# Design review: a minibinder for an anti-sigma factor antagonist

The target, an anti-sigma factor antagonist from Quadrisphaera setariae: MEAAPASRPGGVGPIDVAAPVAAPGRAVVGLVLDSRQHSGWAVLRAAGEVDLFTADTFAEAIRALLPPAPVPSPRGVVIDLLQVAFMDSTGLGVLVGGYQRAKRSGRALRLTGTSDQLQMMLSVTGLAAVLEVFPDVEAATA

The starting binder, 66 residues long: LSDKPLEEMTDKELIEYAQEVLELMGETHRKFANGEISREEARELNQKGKKQFLAFMKELRRREAQ

The site on the target combines loops and helices. The loops present hydrophobic Leu52, Phe53 and Phe86 among acidic Glu49, Asp51 and Asp88. The helices contribute Ser89 and Thr90, and a stretch carrying Asp116, Gln117, Met120, Met121, Val124 and Thr125. The binder meets this surface with two helices. Both chains have a Phe53, so its owner is always specified.

All structures and binding outcomes here come from computation, and none has been measured. Each round makes one or more replacements in the running best binder and is judged against it.

## The Ser89 region and its flanks

Round 1. Bearing the Met25→Glu replacement, the binder is predicted to bind more strongly. In helix 1, methionine rests against target Asp88, whereas glutamate hydrogen-bonds to the backbone of target Ser89. A polar group may suit this spot despite the like charge on Asp88. Binder Leu54 loses contact with target Phe86. Glu25 is carried forward.

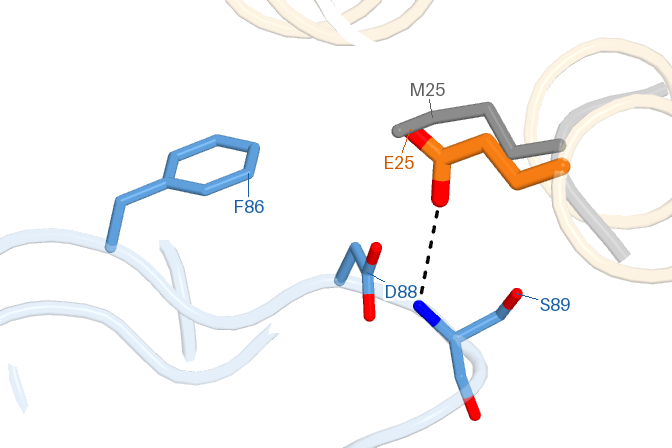
Met25→Glu, with the old side chain gray, the new one orange, and target Phe86, Asp88 and Ser89 blue. The close-ups each come from a single predicted structure, whose polar contacts are dashed; a bond that most other predictions lack is treated as absent in the text.

Round 2. Introduced into the binder, Leu22→Asp/Arg43→Met lowers the predicted affinity. Aspartate in helix 1 hydrogen-bonds to target Ser89 but gives up leucine's packing against target Met121, and binder Gln19 and Gly26 lose hydrogen bonds. Position 43, in helix 2, touches target Phe53 either way. Lost hydrophobic packing is a plausible cause, though neither replacement is isolated.

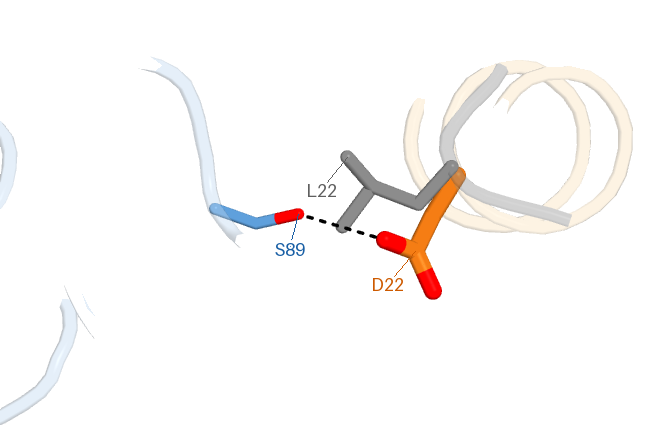
Leu22→Asp beside target Ser89, with the old binder laid onto the new pose.

Round 3. The Gln19→Ile/Ala42→Tyr variant is expected to bind far less avidly than the running best. Binder Gln19, in helix 1, ordinarily packs against target Val124 and hydrogen-bonds to its backbone, while Ala42, in helix 2, meets target Phe53. The variant cannot be placed reliably, so a lost bond or crowding by tyrosine remains conjecture.

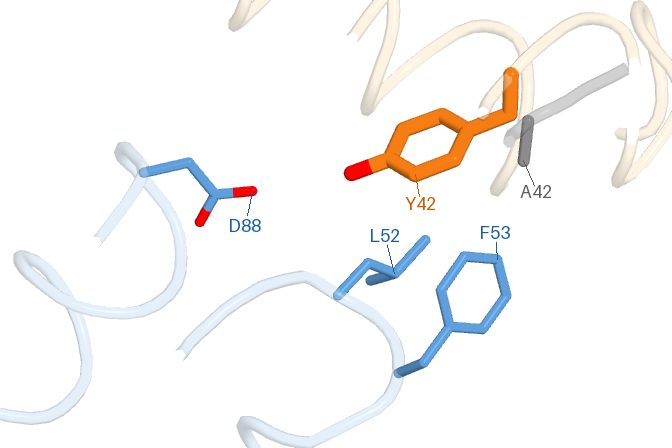
Ala42→Tyr with target Leu52, Phe53 and Asp88.

Round 4. In predicted binding, the Phe32→Trp variant is essentially unchanged. Either ring reaches from helix 1 to target Leu52 and Phe53, suggesting room for a larger aromatic but no reward for it. The binder keeps Phe32.

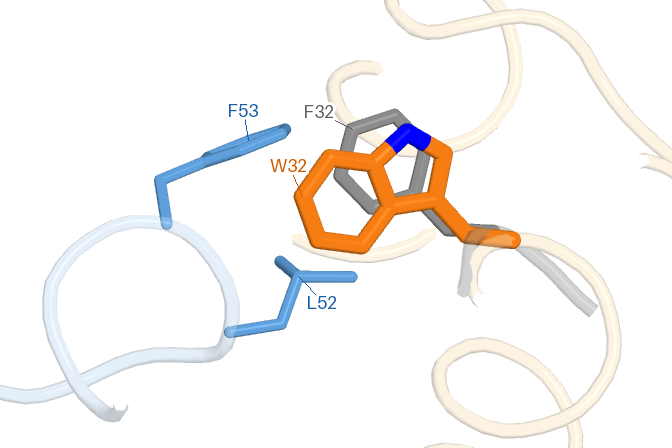
Phe32→Trp against target Leu52 and Phe53.

## The Met120 helix and the Leu52 loop

Round 5. The Leu60→Lys/Arg61→Lys variant of the binder gains a great deal of predicted affinity. In helix 2, Lys60 lies against target Met120 as leucine does, while position 61 goes from grazing target Asp116 to having no stable partner. These contacts do not explain the gain, and neither replacement can take sole credit. Both join Glu25 in the running best.

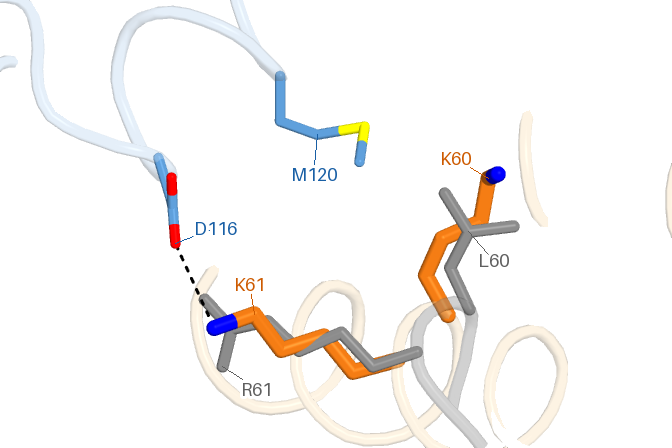
Leu60→Lys/Arg61→Lys near target Asp116 and Met120.

Round 6. Bearing Phe32→Leu/Phe53→Tyr, the binder is expected to bind less strongly. Leu32 keeps target Leu52 but no longer reaches target Phe53. Binder Tyr53 retains target Gln117 and Met121 and hydrogen-bonds to the latter's backbone, but loses Met120. The added bond apparently fails to offset the reduced packing.

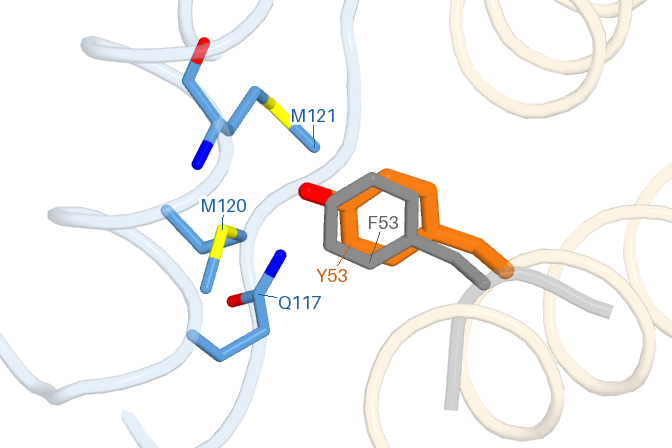
Binder Phe53→Tyr among target Gln117, Met120 and Met121.

Round 7. Introducing Gln19→Tyr/Ala42→Leu severely compromises the computed affinity. It removes the glutamine that bonds to the backbone of target Val124 and enlarges an alanine that just brushes target Leu52 and Phe53. As in round 3, no dependable binding pose emerges, and the effects of the two positions cannot be separated.

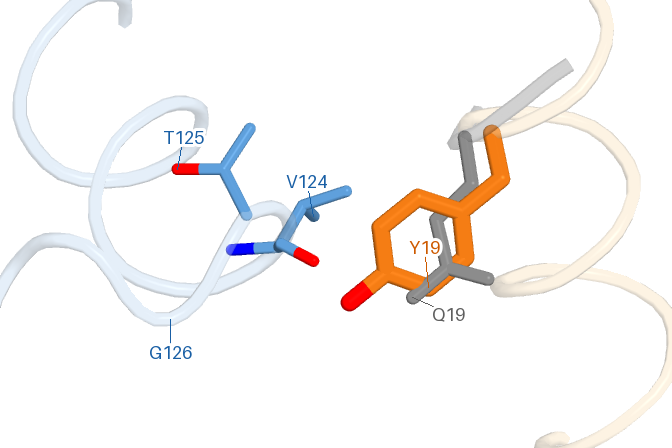
Gln19→Tyr near target Val124, Thr125 and Gly126, with the variant laid onto the earlier design's pose.

Round 8. The Phe56→Thr variant is predicted to bind less avidly than the running best. The helix 2 phenylalanine spans target Met120 and Val124, whereas threonine only skims Met120. Although binder Lys61 picks up target Asp116, this lone replacement suggests that the patch needs a large hydrophobic side chain over it.

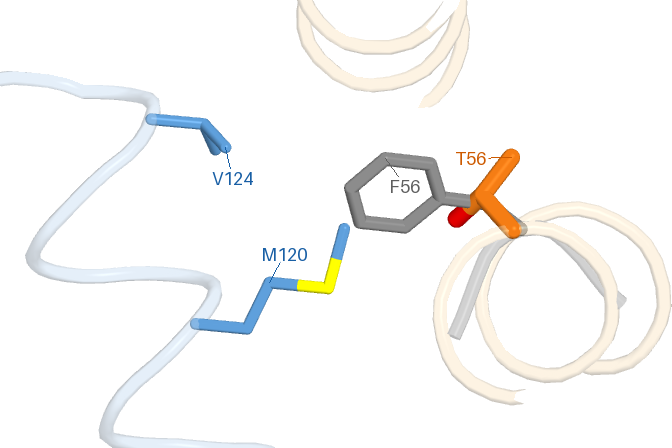
Phe56→Thr opposite target Met120 and Val124.

Round 9. Binding-wise, the Phe53→Met/Lys60→Gln variant is predicted to be greatly impaired. Binder Phe53 packs against target Gln117, Met120 and Met121, but methionine makes only glancing contact with Gln117 and Met121. Since binder Gln60 still meets target Met120, the missing ring is the more visible explanation, although losing the lysine may also matter.

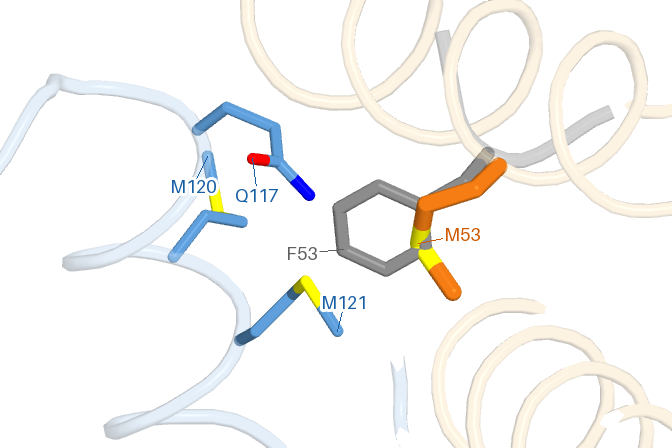
Binder Phe53→Met with target Gln117, Met120 and Met121.

Round 10. The Arg39→Leu/Phe56→Asn variant loses much of its modelled affinity. Leu39, in helix 2, preserves contact with target Phe53, but small, polar Asn56 hardly reaches target Met120 and leaves Val124, echoing round 8. Elsewhere, binder Leu22 parts from target Ser89, and binder Phe32 from target Phe53.

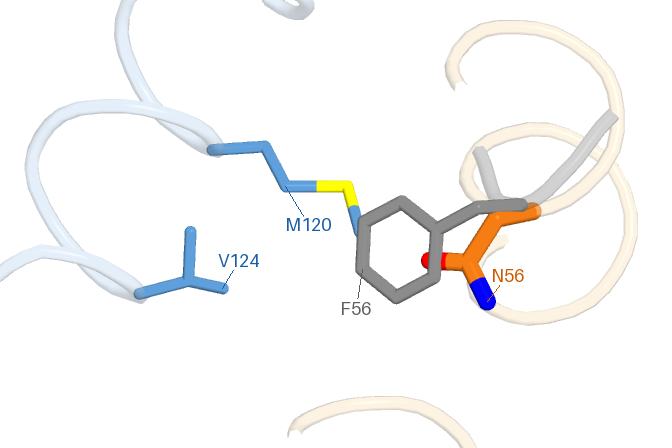
Phe56→Asn opposite target Met120 and Val124.

Round 11. With Arg39→His/Met57→Ser, the binder is predicted to bind less strongly. Histidine still meets target Phe53. In helix 2, Met57 covers target Asp116, Gln117 and Met120, while serine reaches only Gln117. The smaller nonpolar surface may be responsible, along with hydrogen bonds lost at binder Gln19 and Leu22.

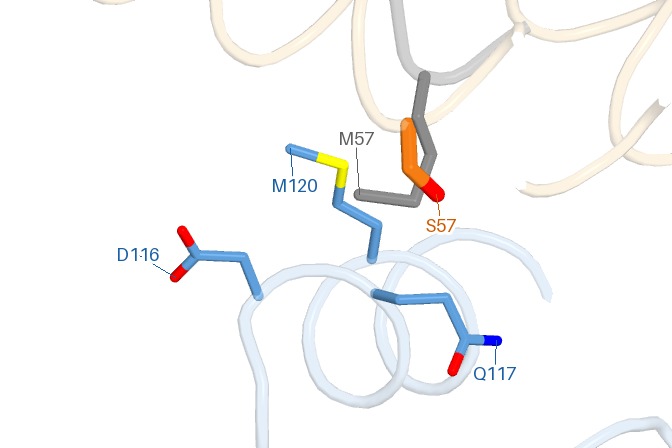
Met57→Ser beside target Asp116, Gln117 and Met120.

## The acidic loops and the Val124 edge

Round 12. Introduced together, Glu25→Asp/Arg39→Tyr leave the predicted affinity about the same. The shorter aspartate stays near target Asp88 without glutamate's hydrogen bonds to Ser89, and tyrosine maintains packing against target Phe53. Those bonds may be dispensable, or a new one from binder Asn46 to target Asp88 may compensate. Neither replacement is kept.

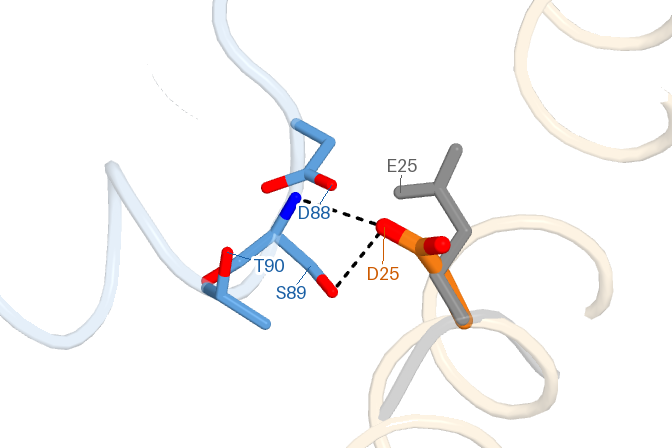
Glu25→Asp beside target Asp88, Ser89 and Thr90.

Round 13. The Ile15→Trp/Phe56→Met variant is expected to bind less avidly than the running best. In helix 1, tryptophan turns a faint touch on target Val124 into packing against Met120, Ser123 and Val124. However, binder Met56 holds only target Met120, and binder Leu22 loses target Ser89. Extra bulk nearby seems not to replace the ring at binder position 56.

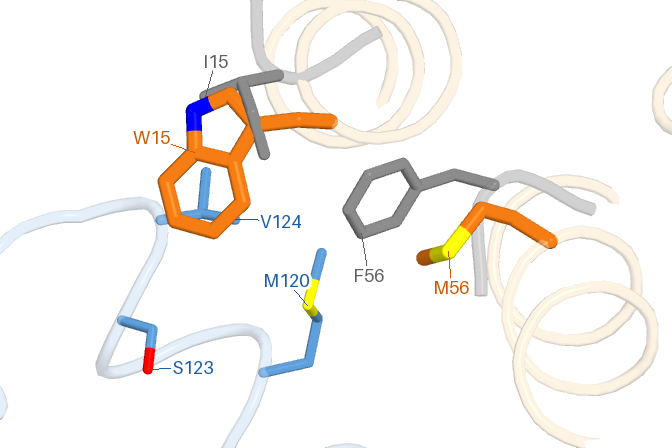
Ile15→Trp/Phe56→Met around target Met120, Ser123 and Val124.

Round 14. In modelled binding, the His29→Arg/Lys50→Pro variant is severely impaired. Arginine in helix 1 keeps histidine's packing against target Leu52 and Thr90 and adds a salt bridge to target Asp56. Proline still touches target Phe86 but forfeits lysine's salt bridge to Glu49. Lacking a backbone amide hydrogen, it may also distort helix 2.

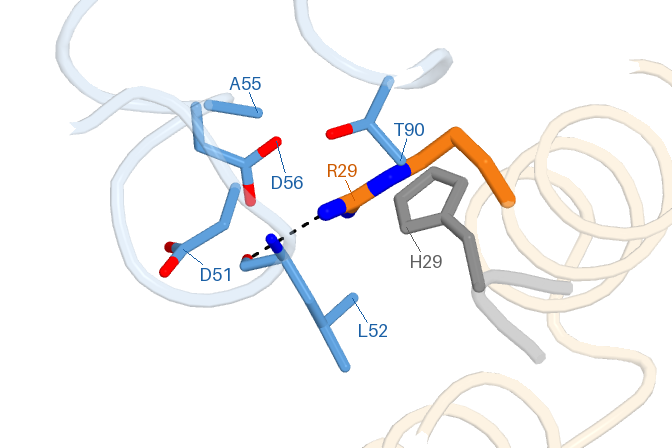
His29→Arg with target Asp51, Leu52, Ala55, Asp56 and Thr90.

Round 15. The Glu25→Leu/Phe53→Gln variant of the binder suffers a large loss of predicted affinity. Leucine rests against target Asp88 and gives up the hydrogen bonds to Ser89. Glutamine keeps target Met121 but trades Gln117 and Met120 for Phe86, Asp88 and a bond to the Met87 backbone. Either reversal of polarity could be costly.

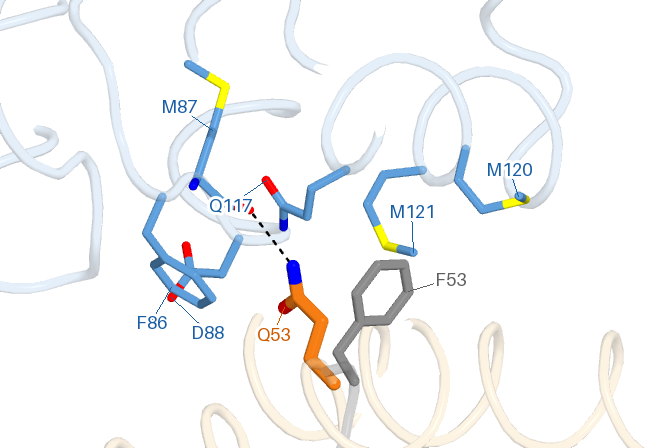
Binder Phe53→Gln among target Phe86, Met87, Asp88, Gln117, Met120 and Met121.

## Around Met121, Thr90 and Phe86

Round 16. Carrying Leu22→Ala/Lys61→Met, the binder is predicted to bind far less strongly. Alanine preserves the backbone hydrogen bond to target Ser89 but loses leucine's packing against Ser89 and Met121. Binder position 61 has no lasting contact before or after. Together with round 2, this points to a need for leucine's bulk, without isolating it.

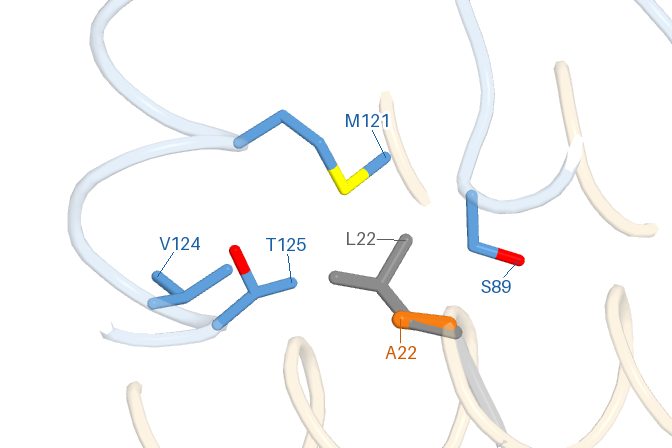
Leu22→Ala with target Ser89, Met121, Val124 and Thr125.

Round 17. Introduced into the binder, His29→Arg/Met57→Val improves the computed affinity. Arginine keeps target Leu52 and Thr90 and gains a hydrogen bond to Thr90. Valine loses target Asp116 but holds Gln117 and, unlike serine, Met120. The new bond and retained packing may outweigh contacts lost at binder Leu22 and Asn46. The result also casts suspicion on proline in round 14. Both replacements enter the running best.

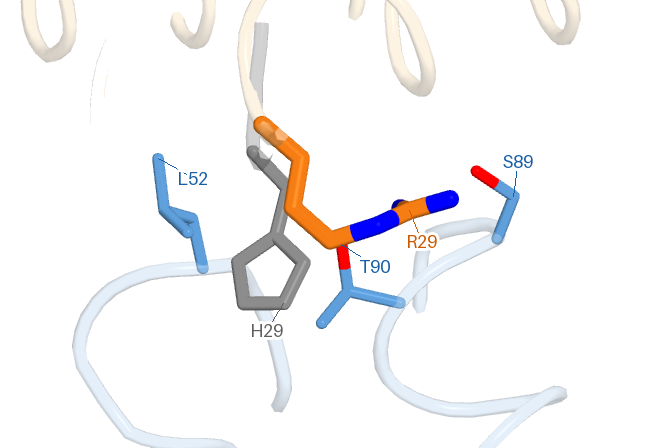
His29→Arg beside target Leu52, Ser89 and Thr90.

Round 18. The binder's Lys50→His/Phe53→Leu variant is expected to bind much less avidly than the running best. Histidine retains target Phe86 without the salt bridge to Glu49, and leucine keeps target Met121 while exchanging Gln117 for Phe86. The lost charge pair and the lost ring could each contribute.

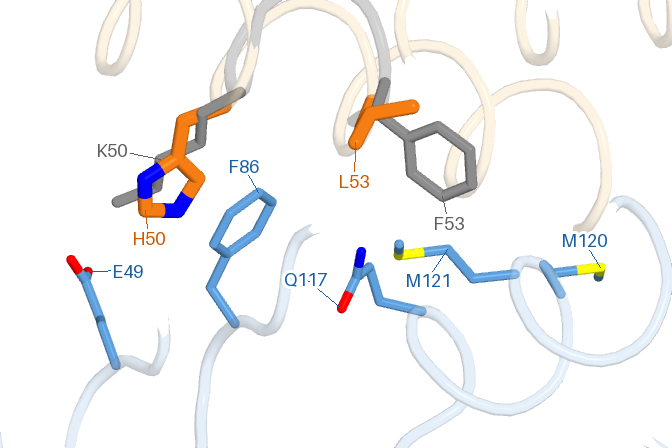
Binder Lys50→His/Phe53→Leu with target Glu49, Phe86, Gln117, Met120 and Met121.

Round 19. Predicted binding is greatly impaired in the binder's Ala42→Leu/Phe53→Val variant. Leucine presses against target Leu52 and Phe53, which alanine only grazes, while binder Phe32 loses its hold on them, perhaps crowded out. Valine keeps target Gln117 and Met121 and adds Phe86, but may fill the space less well than a ring. The pair is not adopted.

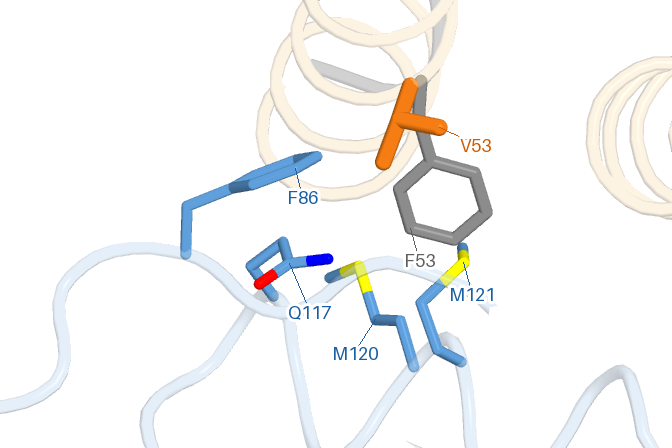
Binder Phe53→Val among target Phe86, Gln117, Met120 and Met121.

## The interface as a whole

The overall best design comes from round 17 and carries Met25→Glu/His29→Arg/Met57→Val/Leu60→Lys/Arg61→Lys. It is predicted to bind far better than the start, with a confidently modelled interface.

Its sequence: LSDKPLEEMTDKELIEYAQEVLELEGETRRKFANGEISREEARELNQKGKKQFLAFVKEKKRREAQ

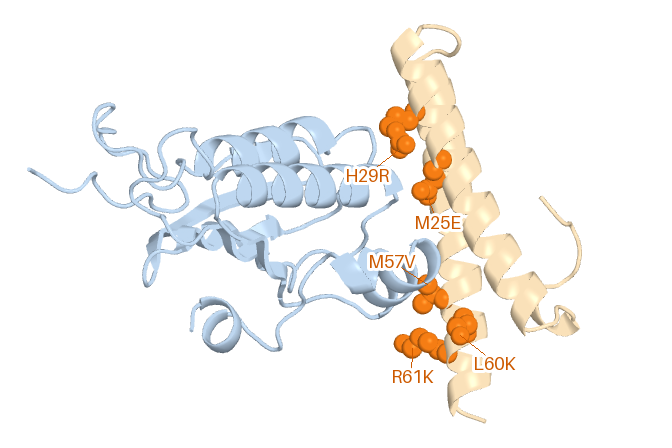
The final complex, with the target pale blue, the binder pale orange, and side chains that differ from the start as orange spheres.

The predictions favor hydrophobic cover over target Met120, Met121 and Val124, supplied by binder Leu22, Phe53 and Phe56. The evidence is cleanest for Phe56, which is tested alone. Every variant replacing binder Leu22 or Phe53 also fares worse, though always with a second change. Beside them, the favored binder has nonpolar Val57 and lysines at 60 and 61. In the final model, Lys60 lies against target Met120 and Lys61 forms a salt bridge with target Asp116.

Across the more polar part of the site, the predictions favor an acidic residue at binder position 25 near target Ser89, Arg29 against target Thr90 (a gain seen together with Val57), and Lys50 paired with target Glu49. Over target Leu52 and Phe53, they favor an aromatic at binder position 32, where phenylalanine and tryptophan serve about equally.

On the binder, the predictions argue against shrinking Leu22, giving up phenylalanine at 53 or 56, placing serine at 57, or putting proline or histidine at 50. Enlarging Ala42 and replacing Gln19 also look risky, though neither is tested alone. Added contacts are a poor guide here, since several variants gain them and still lose predicted affinity.